# Side-chain preferences at a nanobody interface with RsfS

The target is the ribosomal silencing factor RsfS from Actinomycetes: MVASPESVQMAEIAVHAARDKLADDVVAIDVSEQLVITDVFVIASADNERQVSAILDEVEDKLREAGYKPVRREGTREGRWALVDYVELVVHIQHAEEREFYALERLWKDCPIIDIPEDAAS

The starting binder is a nanobody (VHH) of 118 residues: EVQLVESGGGLVQPGRSLTLSCAASGFTVSTSLMGWYRQAPGKQRELVAAIFVDLTVYADSVKGRFTISRDNAKNSIYLQMNSLRPEDTALYYCARIDPYAPGRILVWGQGTQVTVSS

Residues are numbered sequentially along each chain, without an antibody numbering scheme. The structures are computed, and every effect on binding is a judgement drawn from how the predicted interface is rated, with no measurement behind it.

The site on RsfS has three parts. A helical segment from Glu100 to Trp108 presents the hydrophobic side chains of Phe101, Leu104, Leu107 and Trp108 alongside the charged Arg106. A loop runs from Gln34 to Thr38. A surface of strands carries Phe41, Leu83, Val90 and His92, together with the oppositely charged Arg72 and Glu74.

In the starting model, the target helix is met by all three complementarity-determining regions (CDRs) of the binder and by its framework residues Tyr37 and Leu47. CDR2 also reaches the target loop, while CDR3 touches both the loop and the strands. Each design below is made from the best design so far and compared with it.

## CDR3 and CDR2 across the strands, loop and helix

After Tyr100Ile/Ala101Gln, the binder is predicted to bind more loosely than the starting design. Beforehand, Tyr100 of CDR3 lies against target Leu35, Ile37 and Thr38, and its neighbour Ala101 rests on target Leu83. The variant cannot be placed reliably, so its contacts are unknown. Either the loss of the ring or the added length at position 101 could be responsible, and neither mutation is kept.

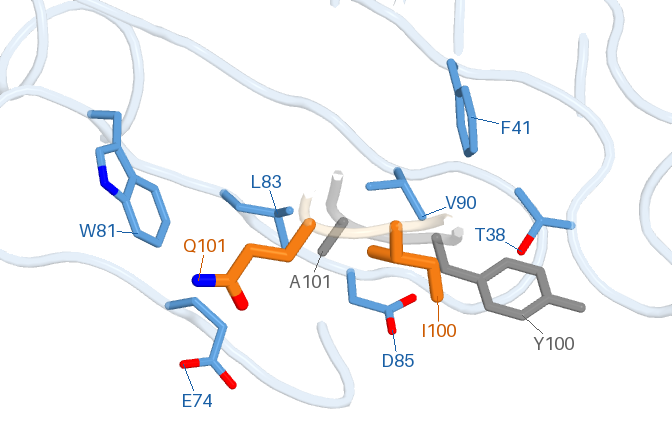
Tyr100Ile/Ala101Gln near target Thr38, Phe41, Glu74 and Leu83, with old side chains in gray, new ones in orange and target residues in blue. Dashes in these pictures mark polar contacts in a single prediction; the text follows the consensus of the predictions, so the two can differ.

Predicted binding after Tyr100Leu is essentially unchanged. The leucine exchanges the tyrosine's loop contacts for target Phe41 and Val90 on the strands. Elsewhere, binder Tyr37 loses its packing against target Glu100, as does binder Ala101 against target Leu83. The new hydrophobic contacts may roughly pay for those lost, and the starting design remains the best so far.

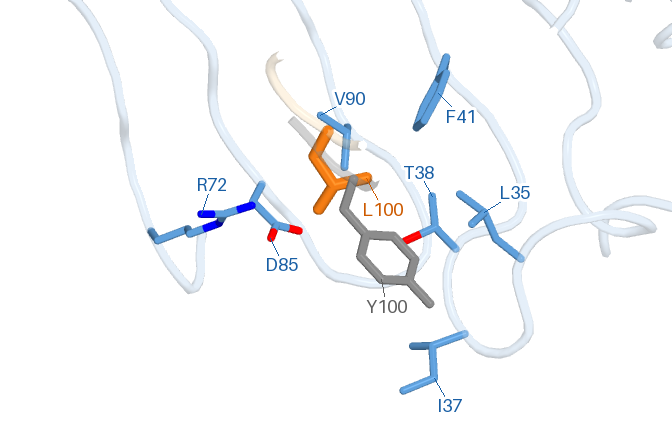
Tyr100Leu with target Leu35, Ile37, Thr38, Phe41 and Val90.

As for Leu55Phe, the binder ends up with weaker predicted binding. Leu55 of CDR2 sits where the target loop meets the helix, touching Gln34, Leu107 and Trp108. No dependable pose emerges with phenylalanine. Both side chains are hydrophobic, so the difficulty is plausibly one of shape, with a broad, rigid ring fitting this junction less well. Leucine is retained.

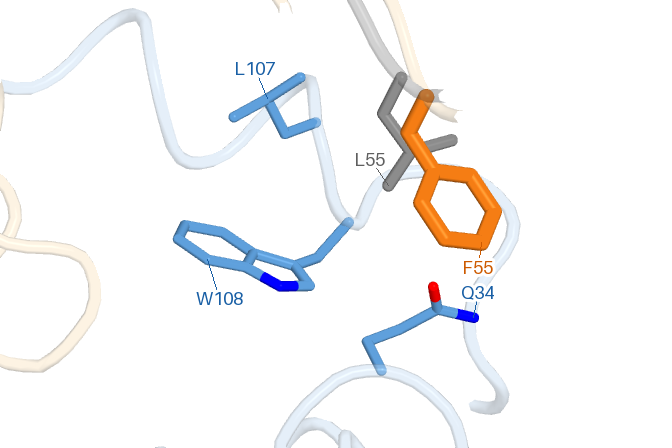
Leu55Phe beside target Gln34, Leu107 and Trp108.

The effect of Arg104Lys is to strengthen predicted binding. Arg104 of CDR3 forms a salt bridge with target Glu74 but also lies near the positive charge of target Arg72. Lysine shares both features and additionally packs against Glu74, while binder Pro102 gains contact with target His92. Because the charge is conserved, the advantage probably comes from how the slimmer side chain fits. This becomes the best design so far.

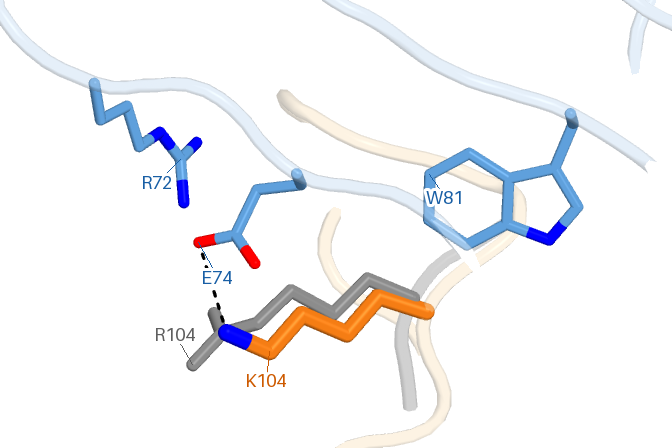
Arg104Lys with target Arg72, Glu74 and Trp81.

After Val57Ile, the binder is expected to bind less tightly. Val57 of CDR2 lies on Arg106 and Leu107 of the target helix. Isoleucine keeps these contacts and reaches target Leu104, but binder Leu47 loses its contact with target Ala103. The extra carbon may disturb the seating of the adjacent framework, so that a local gain is outweighed nearby. Valine stays.

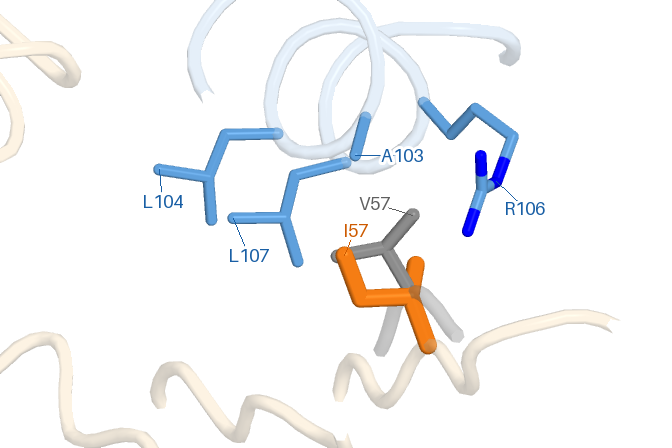
Val57Ile against target Ala103, Leu104, Arg106 and Leu107.

Computed binding after Ala101Leu is greatly reduced. The methyl group of binder Ala101 meets target Leu83, whereas the leucine variant has no trustworthy placement. Enlarging a hydrophobic residue generally helps only where there is room to receive it, and the result suggests that this part of CDR3 already lies close to the strands. The mutation is discarded.

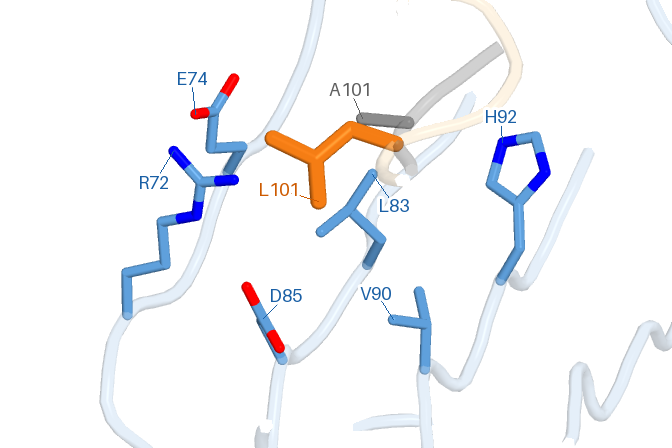
Ala101Leu among target Arg72, Glu74, Leu83, Val90 and His92.

With Ala50Val/Tyr100Trp, the binder ends up binding far worse in the prediction. Ala50 of CDR2 only grazes target Leu104 and Leu107, while binder Tyr100 covers the target loop from Leu35 to Thr38. Both replacements add bulk, which makes crowding a possible cause, but the variant's pose is uncertain and the two effects cannot be separated. Neither is carried forward.

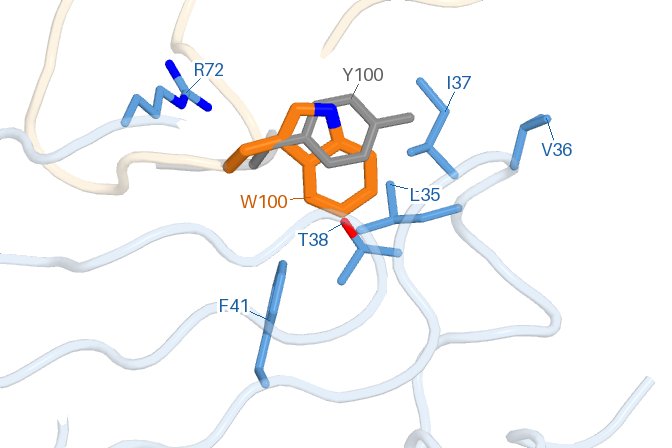
Tyr100Trp, with the variant laid onto the earlier design's pose, near target Leu35, Ile37, Thr38 and Phe41.

What Leu33Phe/Ala101Tyr does is sharply reduce predicted binding. Leu33 of CDR1 originally contacts target Leu107, and binder Ala101 contacts target Leu83. With aromatic rings at both positions, the complex is too uncertain to interpret. The result agrees with that of Ala101Leu, although Phe33 may also contribute, and the pair is set aside.

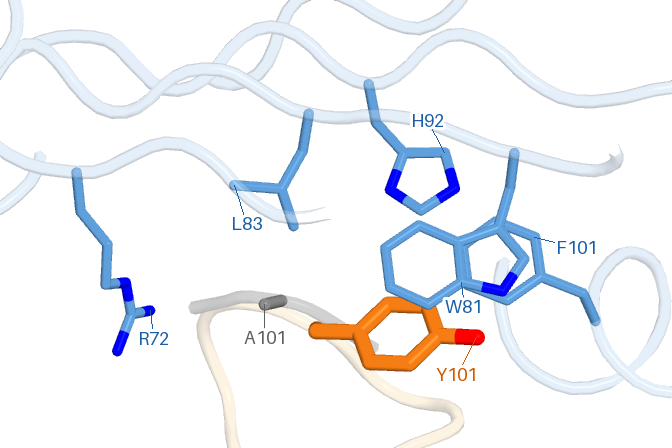
Ala101Tyr with target Arg72, Trp81, Leu83, His92 and Phe101.

## Around target Leu107 and the Gln34 loop

After Thr56Val, the binder is predicted to bind as before. This CDR2 mutation replaces a hydroxyl with a methyl group, and both residues merely brush target Leu107. A hydrogen bond from binder Tyr37 to target Glu100, present in the best design so far, disappears without evident cost. Position 56 seems too peripheral for so modest a change to matter, and threonine is kept.

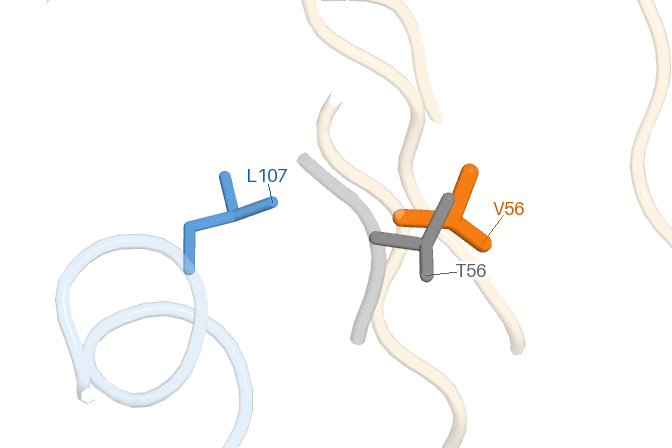
Thr56Val next to target Leu107.

Modelled binding after Tyr100Pro is reduced. Where the tyrosine packs against the target loop, proline makes only glancing contact with target Thr38, Phe41, Arg72, Leu83 and Val90. Binder Tyr37 also loses its hydrogen bond and packing with target Glu100. Comparison with the tolerated leucine suggests that position 100 needs enough side chain to reach a hydrophobic surface, though proline's backbone constraint may matter too. The mutation is not kept.

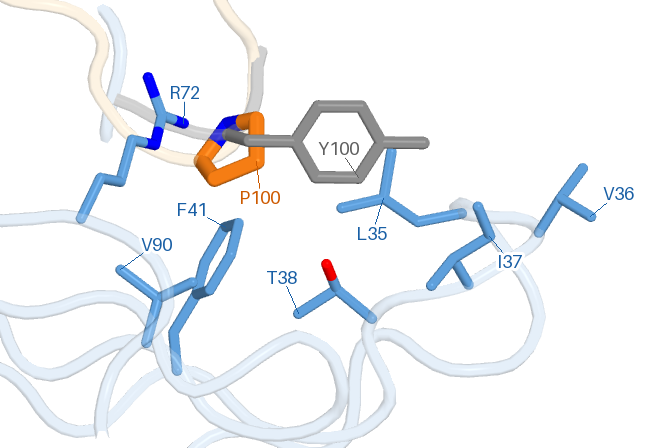
Tyr100Pro with target Leu35, Ile37, Thr38, Phe41, Arg72 and Val90.

As for Val53Asn, the binder ends up with stronger predicted binding. Val53 of CDR2 has no consistent partner on the target, whereas asparagine hydrogen-bonds to both the backbone and the side chain of target Gln34. An amide can donate and accept hydrogen bonds, which probably suits this polar end of the loop. The gain comes despite lost interactions of binder Tyr37 (the hydrogen bond to target Glu100) and Pro102 (packing with target His92). Asn53 joins Lys104 in the best design so far.

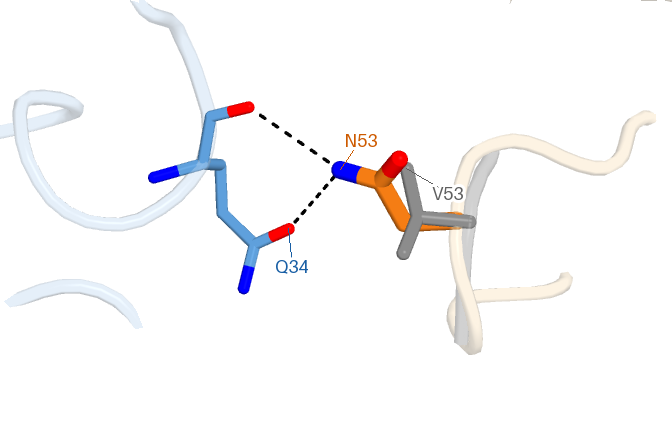
Val53Asn beside target Gln34.

The effect of Leu33Tyr is to weaken predicted binding. Tyrosine retains the leucine's contact with target Leu107, packs against target Leu104 and hydrogen-bonds to its backbone, while binder Phe52 also gains contact with Leu107. In CDR3, however, Tyr100 no longer packs against target Ile37, nor Lys104 against target Glu74. The larger residue may shift the binder at the expense of CDR3, although the contacts alone do not settle this. Leu33 stays.

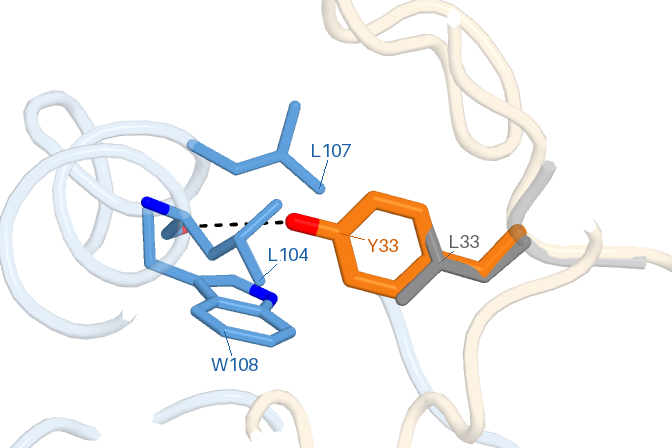
Leu33Tyr against target Leu104, Leu107 and Trp108.

After Ala50Met/Ala101Tyr, the binder is expected to bind much more loosely. Binder Met50 reaches target Ala103 and Leu107, where alanine only skims Leu104. Binder Tyr101 extends beyond target Leu83 to Arg72, Glu74 and Asp85, hydrogen-bonding with Arg72 and Asp85. Against these additions, binder Leu47 and Ile97 both lose target Leu104, and binder Asp98 loses its salt bridge to target Arg72. The larger side chains appear to make their contacts by displacing more valuable ones, and the pair is rejected.

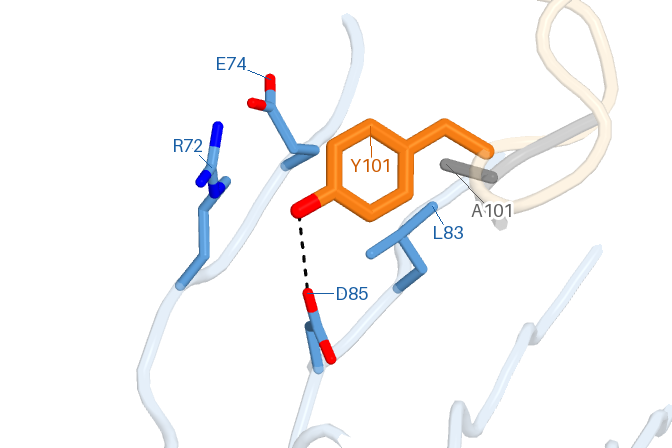
Ala101Tyr with target Arg72, Glu74, Leu83 and Asp85.

Predicted binding after Phe52Glu falls steeply. The ring of Phe52 in CDR2 spans target Leu35 and Trp108, while glutamate makes only faint contact with target Leu107. Binder Asn53 loses a hydrogen bond to target Gln34, binder Leu55 loses its packing there, and binder Leu47 parts from target Ala103. A new contact between binder Pro102 and target Trp108 does not compensate. A carboxylate is costly to remove from water and is probably ill suited to this hydrophobic patch, so Phe52 remains.

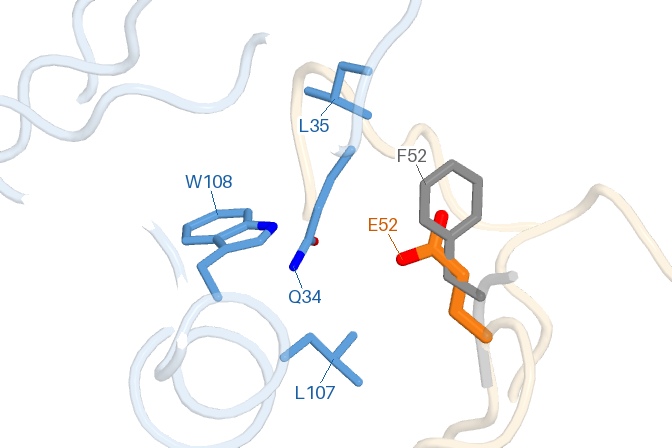
Phe52Glu near target Gln34, Leu35, Leu107 and Trp108.

## The target helix and its adjoining strands

With Ala59Asp, the binder ends up binding about as well as before in the prediction. Position 59 of CDR2 scarcely reaches target Arg106 with either side chain. Aspartate offers a complementary charge, but no salt bridge appears in the model, which may explain the lack of benefit. The best design so far is unchanged.

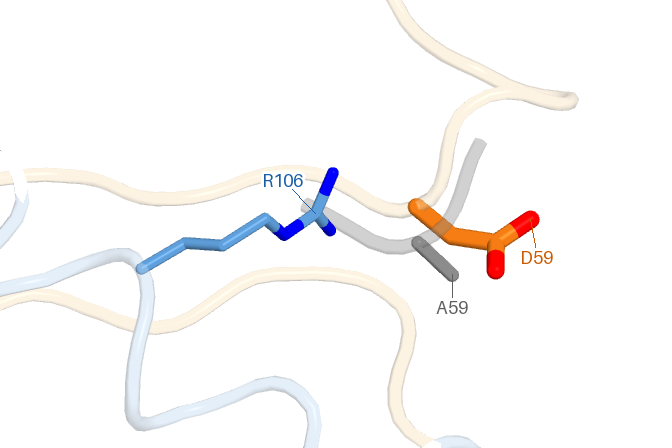
Ala59Asp beside target Arg106.

What Ala59Gln/Pro102Tyr does is improve predicted binding. Binder Gln59, like alanine, remains at the fringe of target Arg106. The change in CDR3 is more extensive: Pro102 packs only against target Leu104 at this stage, whereas Tyr102 engages Phe41 and His92 on the target strands and Phe101, Leu104, Glu105 and Trp108 on the helix. The ring appears to fill a largely aromatic recess, although this design alone cannot apportion the gain. Both mutations are carried forward.

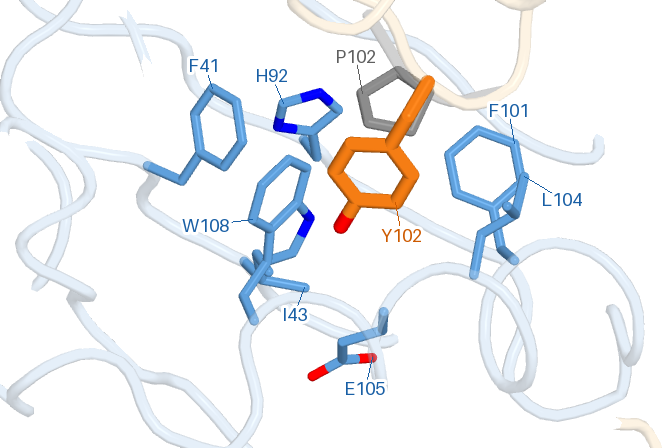
Pro102Tyr among target Phe41, His92, Phe101, Leu104, Glu105 and Trp108.

After the reversion Tyr102Pro, the binder is predicted to bind more loosely. Proline touches target Phe41, Phe101 and Leu104 but gives up His92, Glu105 and Trp108, and a salt bridge between binder Asp60 and target Arg106 is also lost. Since Gln59 is present in both binders, this comparison isolates the benefit of the tyrosine, probably a matter of fuller packing. Tyr102 is retained.

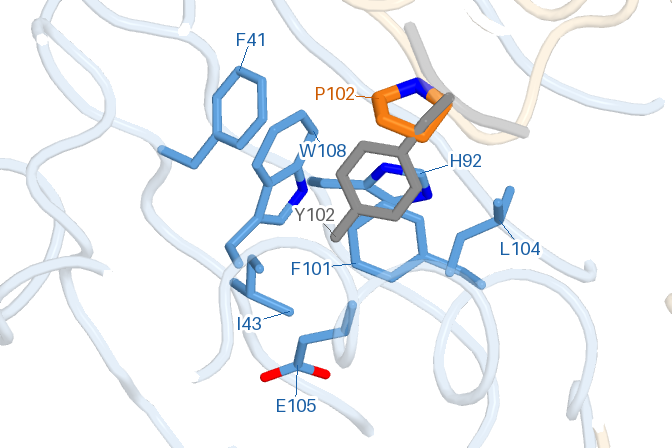
Tyr102Pro with target Phe41, His92, Phe101, Leu104, Glu105 and Trp108.

Computed binding after Gln59Ala/Pro99Val is improved. Binder position 59 stays marginal to target Arg106, while Val99 in CDR3 keeps the proline's contact with target Leu35 and adds Trp108. Meanwhile, binder Lys63 comes near the like-charged target Arg106, and binder Asn53 loses its bond to the backbone of target Gln34. Added hydrophobic packing is a plausible reason for the net gain, but neither mutation is tested alone. Both enter the best design so far.

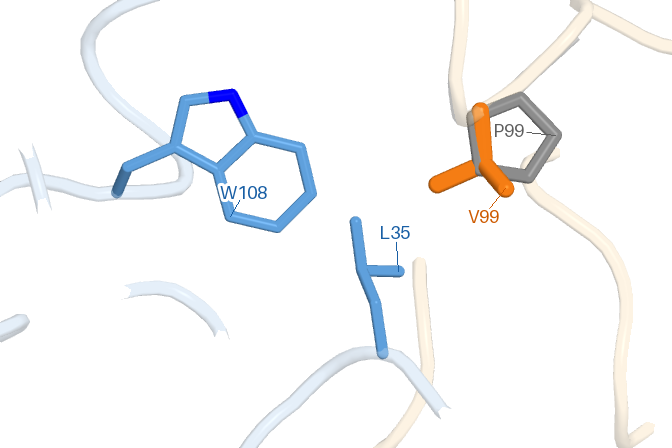
Pro99Val against target Leu35 and Trp108.

As for Lys104Arg, the binder ends up with weaker predicted binding. Arginine preserves the salt bridge to target Glu74 and the proximity to target Arg72, but lacks the lysine's packing against Glu74. Other changes are mixed: binder Asn53 regains its bond to the target Gln34 backbone, binder Tyr100 trades target Ile37 for Phe41, and binder Tyr102 loses target Glu105 while gaining a hydrogen bond to Trp108. The preference for lysine thus holds in a second background, and Lys104 stays.

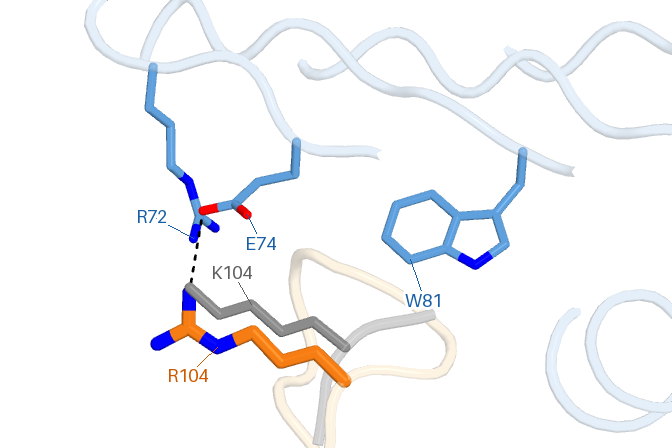
Lys104Arg with target Arg72, Glu74 and Trp81.

## The interface as a whole

The best design overall carries Val53Asn/Pro99Val/Pro102Tyr/Arg104Lys. It is predicted to bind far better than the starting design, and its interface is modelled with confidence.

Its sequence is: EVQLVESGGGLVQPGRSLTLSCAASGFTVSTSLMGWYRQAPGKQRELVAAIFNDLTVYADSVKGRFTISRDNAKNSIYLQMNSLRPEDTALYYCARIDVYAYGKILVWGQGTQVTVSS

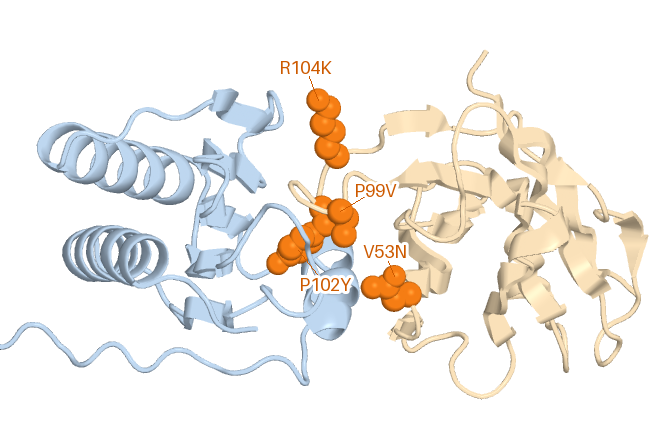
The whole final complex, with the target in pale blue, the binder in pale orange and the side chains that differ from the start as orange spheres.

The predictions favor a binder that covers the hydrophobic surface formed by target Leu35, Leu104, Leu107 and Trp108 with closely fitted side chains. On the binder, these are Leu33, Leu47, Phe52, Leu55, Val57, Ile97 and Val99, together with a tyrosine at 102 that spans the target's helix and strands. Binder position 100 does best with a substantial side chain capable of hydrophobic packing, tyrosine or leucine, and position 101 with the small alanine.

Around this core, the favored polar residues have definite partners. Binder Asn53 hydrogen-bonds to target Gln34, and binder Lys104, preferred over arginine, pairs with target Glu74. The best model also retains the salt bridge from binder Asp98 to target Arg72 and a backbone hydrogen bond from binder Tyr58 to target Arg106, though neither position is varied. The substitutions tested singly at binder positions 56 and 59 make little predicted difference.

The predictions disfavor a negative charge in place of binder Phe52, proline at 100 or 102, and added bulk at 33, 55, 57 and especially 101. Larger residues at 50 are also suspect, although they appear only in double mutants. On this target, a new contact is expected to help chiefly when the established hydrophobic packing and salt bridges can remain in place around it.